# Shaping a minibinder for a DUF3846 protein

A lone tryptophan, set in a helix, is the most distinctive residue of this site on a DUF3846 domain-containing protein. The site also offers acidic side chains and hydrophobic stretches of strand and helix.

Target sequence: MRVYGFKKDEQGFMDIENTLQAEQEFVGGLIECTVLTEEIDLVCNDEGWLIGLEPRVMIRELETIIAGDCFICRHDRQGNFKSIKDEDLELINSKVKPISEEALFKAVLLNYFGLL

Starting binder, 70 residues long: LSAEALLIFRALQEYFRENREEIREDQDDDYYYSNRYYGEDGDGRRRLRLLKQIMQDLIRLFLAEVRAAA

Co-folded model of the target and the binder:
């Protein structure tokens, strides 16, 4: 299954097995699905912020920051995951953006050290 | 305020760490649609959903405070 993945130092098209085990291994735990549009989902760690994973992606319209390695795929009418298409990249970029850990970390440090 | 929000954020992470097994007892049957809002939510799934919502709200507050201070 071809997905668009976001990892610490790598983003782009990636190939994973279409199995729950492979998907859970990718995100590092139980998965959560968020519908980005029509047939396109973002799959992330269901507990990411709670277990202290680092940010990877912001969902633009929701202003939601996803913690941990995650990937984008399509789904069928039965809710099964399926491969992303090359043509989907433009839509993906319109819905999400990689978030710099540096920018978020800087904001957290300012609050932690009481600079605000 | 922002310092208090950070303390709350870390307290929620610690609460989850201490209660992880209880919260997880109700997981895995609905991994395709973990965001369901009706039906048979167990206490663990409801706690998890609430914790995640609070964490996102705190993150948005952090970002808003930083933008206002800049």
């Amino acid at each position: 299954m071809r997905v668009y993945g976001f990892k610490k130092d790598e983003q782009g098209f990636m190939d994973i097995e279409n199995t729950l085990q492979a998907e859970q291994e990718f995100v590092g735990g139980l998965i959560e699905c968020t519908v980005l549009t029509e047939e396109i989902d973002l799959v992330c760690n269901d507990e990411g912020w709670l277990i202290g994973l680092e940010p990877r992606v912001m969902i633009r319209e929701l202003e939601t920051i996803i913690a941990g390695d995650c990937f984008i795929c399509r789904h069928d009418r039965q809710g099964n995951f399926k491969s992303i298409k090359d043509e989907d990249l433009e839509l993906i970029n319109s819905k999400v953006k990689p978030i710099s850990e540096e920018a978020l970390f800087k904001a957290v440090l300012l609050n932690y050290f009481g600079l605000l | 305020l922002s310092a208090e929000a950070l303390l709350i954020f870390r307290a929620l992470q610690e609460y989850f760490r201490e209660n992880r097994e209880e919260i997880r007892e109700d997981q895995d049957d609905d991994y395709y649609y973990s965001n369901r809002y009706y039906g048979e939510d167990g206490d663990g799934r409801r706690r998890l959903r609430l914790l995640k919502q609070i964490m996102q709200d705190l993150i948005r507050l952090f970002l808003a405070e930083v933008r206002a201070a800049a």

All structures and outcomes here are computed, and none comes from a binding experiment. The binder has two helices joined by a long loop, and at first it has no reliable placement on the target. Each mutant is built from the baseline, the best binder so far, and compared with it.

## 1. Lys52 and Ile59

What do glutamate in place of Lys52 and lysine in place of Ile59 do in the binder's second helix?

Prediction: They are expected to hurt. One change reverses a charge and the other puts a charge at a hydrophobic position, but neither design docks reliably, so contacts cannot explain the result.

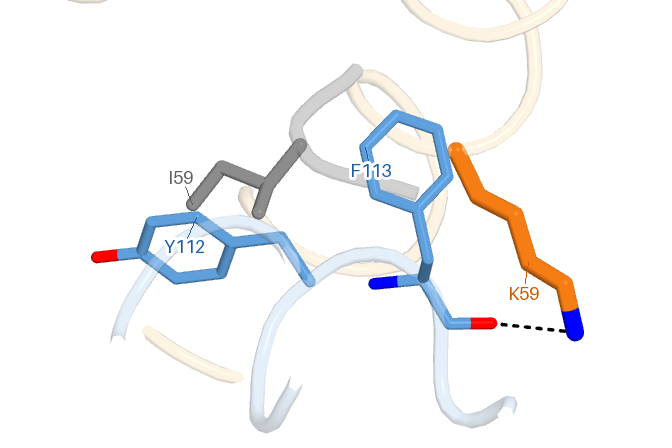
Lysine in place of Ile59 near target Tyr112 and Phe113, with the old binder laid onto the new pose, the old side chain gray, the new one orange and target residues blue. Only one of the repeated predictions is pictured each time, with dashes for its possible hydrogen bonds; a bond that most other predictions lack is treated as absent in the text.

## 2. Asn35

Does tyrosine in place of Asn35 matter in the binder's loop?

Prediction: The score is about level, and the baseline stays. With either the small amide or the aromatic ring, the binder's position remains uncertain.

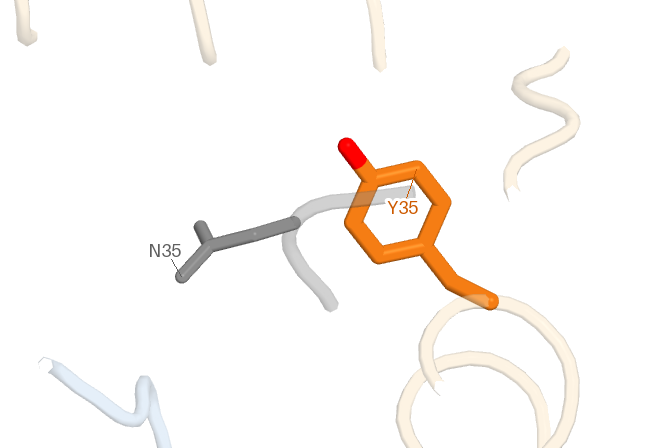
Tyrosine in place of Asn35, with the old binder laid onto the new pose and no target residue close enough to draw.

## 3. Gln13, Leu51, Phe62 and Ala69

What follows from methionine in place of both Gln13 and Leu51, proline in place of Phe62 and glycine in place of Ala69?

Prediction: This mutant is inferior by the score. It has no dependable contacts to inspect, though all four positions are helical, and proline and glycine may destabilize the second helix.

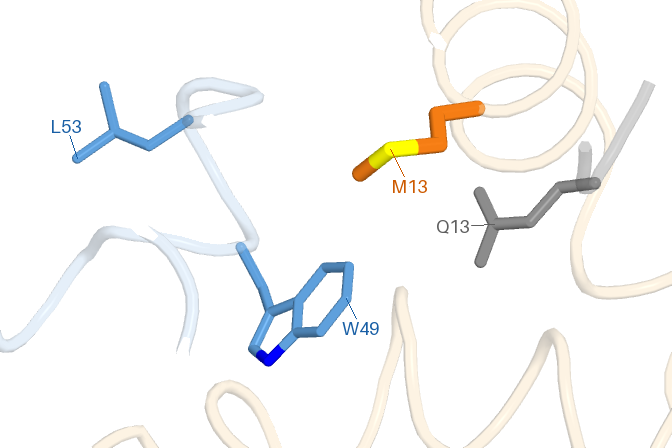
Methionine in place of Gln13 near target Trp49 and Leu53, with the old binder laid onto the new pose.

## 4. Lys52 and Met55

How does the second helix fare with isoleucine in place of Lys52 and phenylalanine in place of Met55?

Prediction: The pair is predicted to impair binding. Removing a charge and adding hydrophobic surface leaves the docking unresolved.

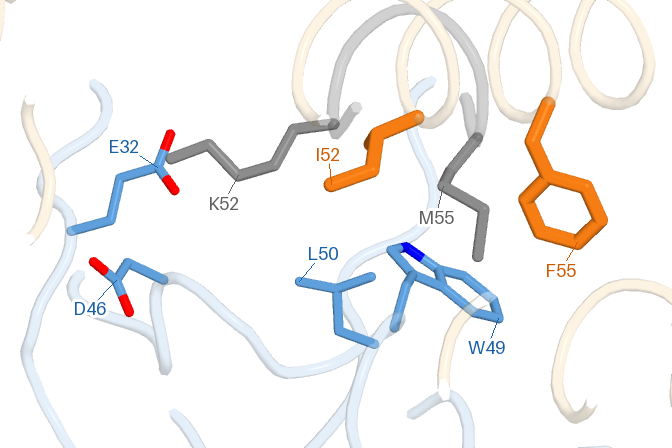
Isoleucine in place of Lys52 and phenylalanine in place of Met55, with target Glu32, Asp46, Trp49 and Leu50.

## 5. Leu6, Asp28, Tyr31 and Asn35

What about methionine in place of both Leu6 and Asp28, phenylalanine in place of Tyr31 and leucine in place of Asn35?

Prediction: Predicted affinity is lower. The first change lies in the first helix and the others strip polar groups from the loop, but no trustworthy pose shows which matters.

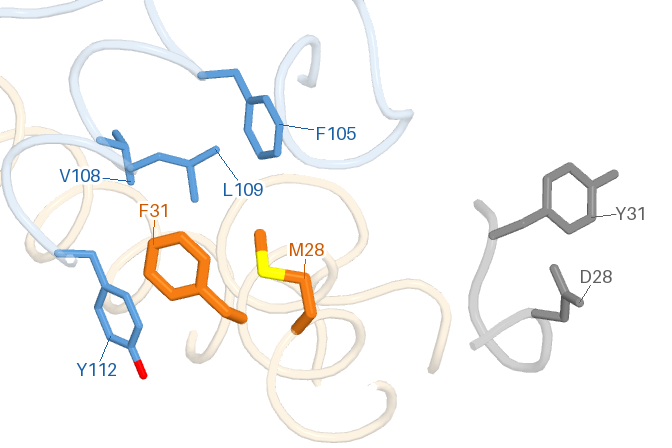
Phenylalanine in place of Tyr31 and methionine in place of Asp28 near target Phe105, Val108, Leu109 and Tyr112, with the old binder laid onto the new pose.

## 6. Gln13 and Val66

What happens with leucine in place of Gln13 and tryptophan in place of Val66, one in each helix?

Prediction: These changes are expected to hurt. An amide is lost and a bulky ring added, while the binder's placement stays too uncertain to supply a reason.

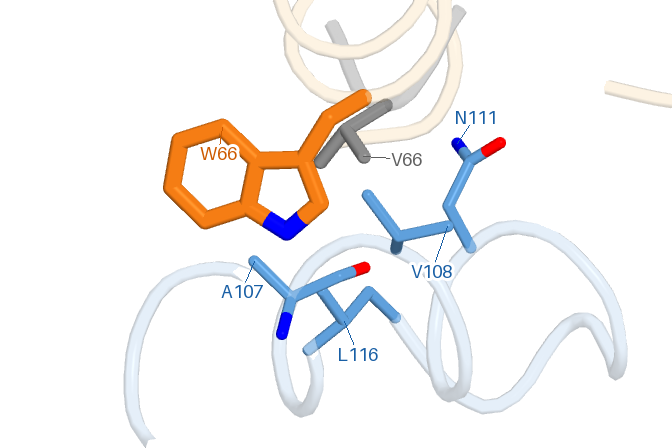
Tryptophan in place of Val66 near target Ala107, Val108, Asn111 and Leu116, with the old binder laid onto the new pose.

## 7. Ile59 and Val66

How do phenylalanine in place of Ile59 and isoleucine in place of Val66 compare?

Prediction: Predicted affinity is essentially unchanged. Enlarging these two hydrophobic side chains on the second helix does not settle the docking, and the starting binder remains the baseline.

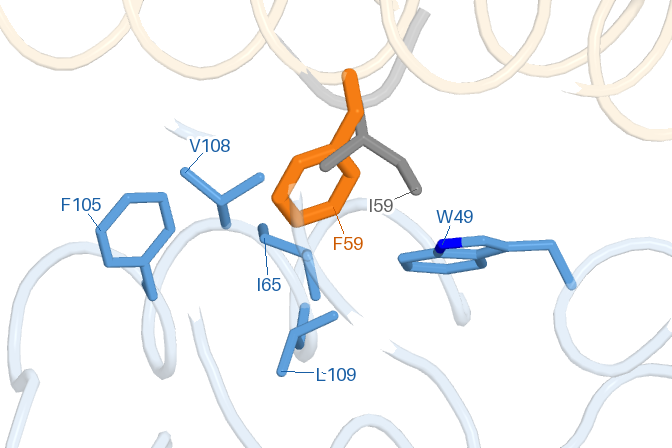
Phenylalanine in place of Ile59, with target Trp49, Ile65, Phe105, Val108 and Leu109.

## 8. Val66

What does alanine in place of Val66 do alone?

Prediction: It is predicted to improve binding and becomes the baseline. The binder now adopts a well-defined pose, with Ala66, near the end of its second helix, resting against target Val108. Alanine favors helices more than branched valine does, and its small size may let the two helices approach. That inference fits the lack of gain with tryptophan or isoleucine here, although both came with other changes.

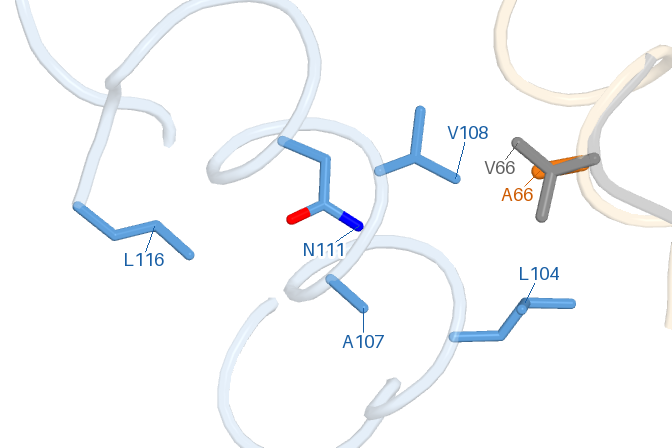
Alanine in place of Val66, with target Leu104, Ala107, Val108, Asn111 and Leu116.

## 9. Ser2 and Tyr32

What comes of leucine in place of Ser2 in the first helix and methionine in place of Tyr32 in the loop?

Prediction: The modelled interface deteriorates, so neither is kept. Leu2 packs against target Tyr112, which serine only grazes. However, Tyr32 nestles among target Leu20, Ile31, Cys33 and Phe81, whereas Met32 finds no lasting contact. Binder Arg60 also loses its hydrogen bond to the backbone of target Glu63. The lost aromatic packing probably outweighs the gain.

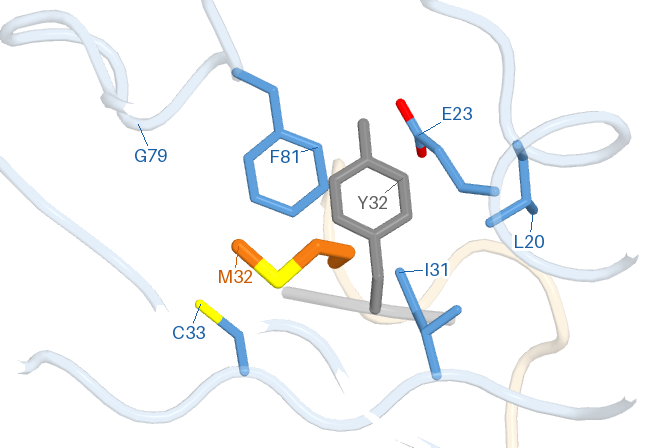
Methionine in place of Tyr32, with target Leu20, Ile31, Cys33 and Phe81.

## 10. Lys52

How does the baseline respond to alanine in place of Lys52?

Prediction: Predicted affinity is far lower, and lysine stays. From the second helix, Lys52 forms salt bridges with target Glu32 and Asp46 and a hydrogen bond to the latter's backbone. Alanine can do none of this, and the pose becomes unreliable. This acidic patch seems to need a positive partner, consistent with the setbacks involving glutamate and isoleucine here.

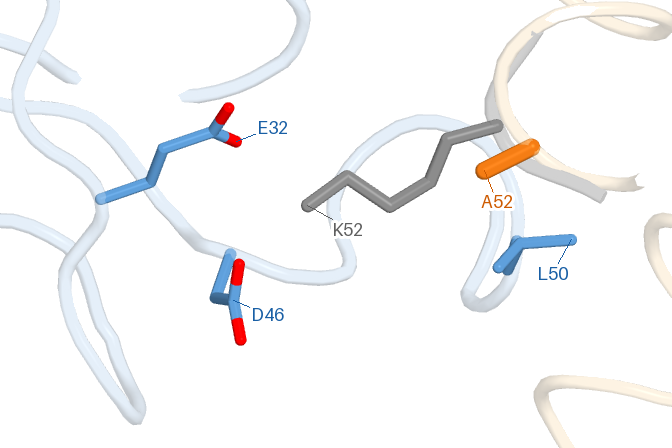
Alanine in place of Lys52 near target Glu32, Asp46 and Leu50, with the mutant laid onto the earlier pose.

## 11. Phe16 and Leu48

What is the effect of tyrosine in place of Phe16 in the first helix and phenylalanine in place of Leu48 in the second?

Prediction: The modelled interface improves, and both are carried forward. Tyr16 retains the packing against target Glu47, Leu50 and Ile51 and adds a hydrogen bond to Glu47, as its hydroxyl allows. Phe48 lies against target Asp46 and Leu50, which leucine hardly reaches. Either change could supply the gain.

Elsewhere, binder Arg24 takes over from Lys52 in the salt bridge to target Asp46, and binder Leu63 meets target Met58 and Val108. Binder Gln56 and Arg60 lose hydrogen bonds to the target backbone.

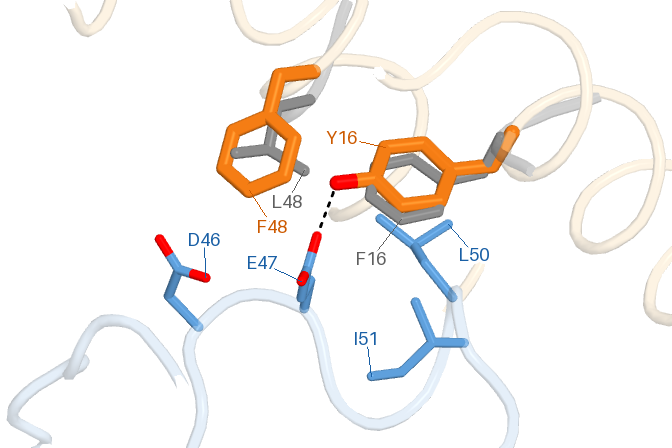
Tyrosine in place of Phe16 and phenylalanine in place of Leu48, with target Asp46, Glu47, Leu50 and Ile51.

## 12. Gln27 and Asp29

How does the loop take phenylalanine in place of Gln27 and proline in place of Asp29?

Prediction: The pair is expected to help and joins the baseline. Gln27 only brushes target Leu30 and Asp46, while Phe27 packs against that leucine. Pro29 makes a backbone hydrogen bond to target Gln24, where aspartate has no stable contact.

Nearby, binder Tyr33 gains packing with target Ile31 and a hydrogen bond to the backbone of target Gly79, while binder Ser34 pairs backbone to backbone with that same isoleucine. A hydrophobic anchor and a rigid proline may together organize the loop.

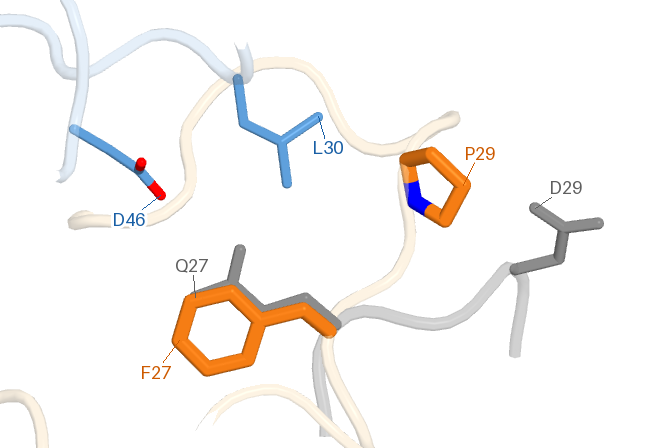
Proline in place of Asp29 and phenylalanine in place of Gln27 near target Leu30 and Asp46, with the old binder laid onto the new pose.

## 13. Tyr16, Met55, Ile59 and Phe62

What if the helices carry isoleucine in place of Tyr16, tyrosine in place of both Met55 and Phe62, and leucine in place of Ile59?

Prediction: The mutant is far inferior by the score and is dropped. It no longer docks convincingly. In the baseline, Tyr16 bonds to target Glu47, Met55 covers target Trp49 and Leu50, Ile59 meets target Trp49 and Ile65, and Phe62 touches target Tyr112 and Phe113. Reshaping all four probably spoils the fit, but no single change can be blamed.

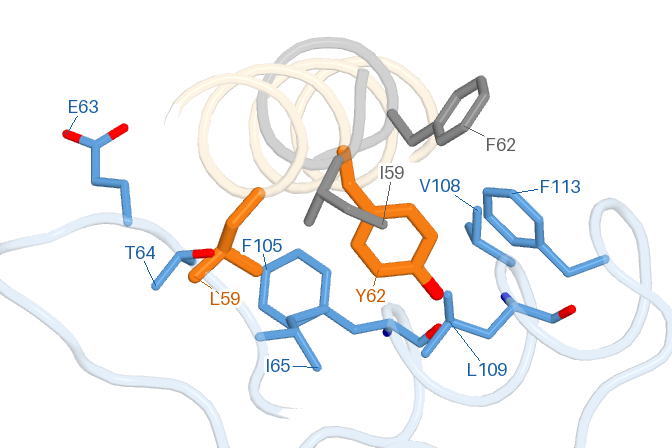
Leucine in place of Ile59 and tyrosine in place of Phe62 near target Ile65, Phe105 and Phe113, with the mutant laid onto the earlier pose.

## 14. Ala64

Does arginine in place of Ala64 make a difference in the second helix?

Prediction: Predicted binding stays about the same, so the baseline keeps alanine. Neither side chain holds a steady contact with the target.

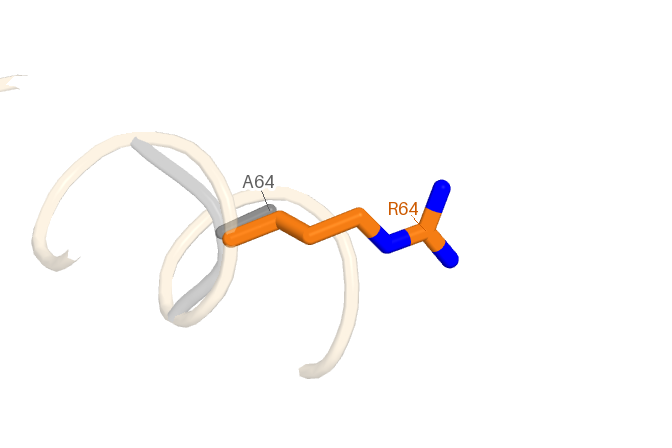
Arginine in place of Ala64, with no target residue close enough to draw.

## 15. Phe48 and Leu51

What do tyrosine in place of Phe48 and serine in place of Leu51 bring to the second helix?

Prediction: They are predicted to impair binding severely and are discarded. Phe48 rests on target Asp46 and Leu50, and Leu51 lightly touches the latter, whereas the mutant has no secure pose. The new hydroxyls may sit poorly beside the target leucine, or serine may weaken the helix.

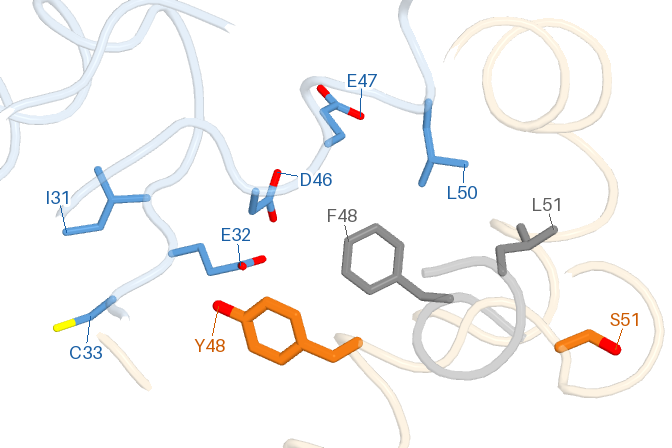
Tyrosine in place of Phe48 and serine in place of Leu51 near target Asp46, Glu47 and Leu50, with the mutant laid onto the earlier pose.

## 16. Leu12, Ile59, Ala64 and Ala70

How do valine in place of both Leu12 and Ile59, arginine in place of Ala64 and histidine in place of Ala70 combine?

Prediction: Predicted affinity is higher, and all four enter the baseline. Val59 preserves isoleucine's packing with target Trp49 and Ile65. The other positions previously lack stable contacts: now Val12 in the first helix grazes target Leu50, Arg64 forms a salt bridge with target Glu63, and terminal His70 leans on target Leu104. Arginine alone is neutral in mutant 14, so any benefit from it likely depends on the accompanying changes.

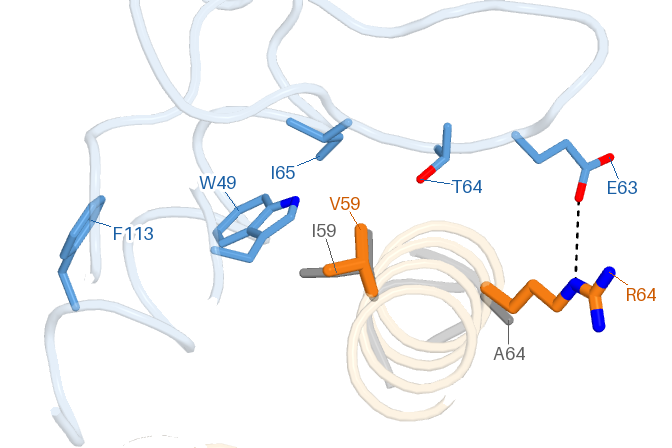
Valine in place of Ile59 and arginine in place of Ala64, with target Trp49, Glu63 and Ile65.

## 17. Arg10, Asp43, Leu50 and Leu63

What results from glutamate in place of Arg10, proline in place of Asp43, phenylalanine in place of Leu50 and arginine in place of Leu63, all in the binder's helices?

Prediction: The modelled interface deteriorates, and the baseline stands. Glu10 loses arginine's contact with target Leu116. Leu63 packs with target Ile65 and Phe105, while Arg63 meets target Met58 and Ile65, bringing a charge to hydrophobic surroundings. Binder positions 43 and 50 have no steady contact before or after, but binder Ser34 loses its hydrogen bonds to target Ile31 and Asp46. These costs plausibly outweigh new packing between binder Phe48 and target Glu47.

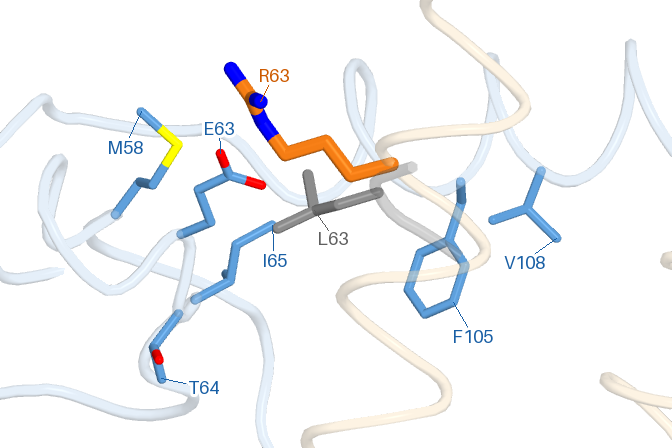
Arginine in place of Leu63, with target Met58, Glu63, Ile65 and Phe105.

## What the target wants

The best design overall is mutant 16: LSAEALLIFRAVQEYYRENREEIREDFDPDYYYSNRYYGEDGDGRRRFRLLKQIMQDLVRLFLREARAAH

It combines the changes of mutants 8, 11, 12 and 16, is far superior to the start by the score, and has a confidently modelled interface.

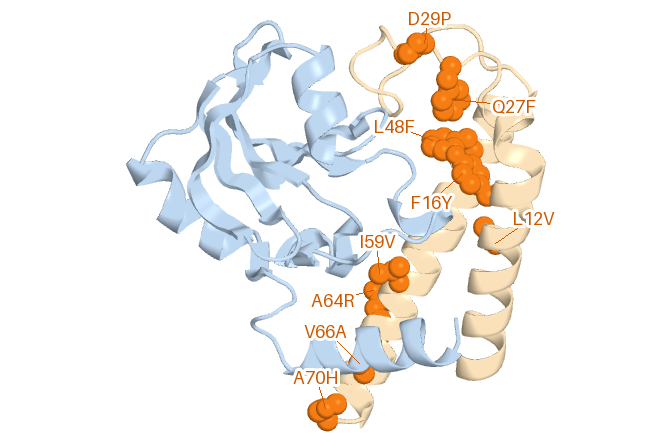
The whole final complex, with the target pale blue, the binder pale orange and side chains that differ from the start as orange spheres.

Around target Trp49 and Leu50, the predictions favor hydrophobic cover from binder Phe9, Tyr16, Phe48, Met55 and Val59. For the acidic residues they favor positive partners: binder Lys52 for target Glu32, Arg20 and Arg24 for target Glu47, Arg24 also for target Asp46, and Arg64 and Arg67 for target Glu63.

In the binder's loop, they favor aromatic rings at 27, 32 and 33, proline at 29, and Ser34 bonded to the target strand. Toward the end of the second helix, they favor hydrophobic Leu63 and a small residue at 66.

The clearest thing to avoid is removing binder Lys52. Less certainly, since these changes come in groups, the predictions disfavor losing the ring at 32, adding hydroxyls at 48 and 51, placing a charge at 63, or reshaping several packed helical positions at once.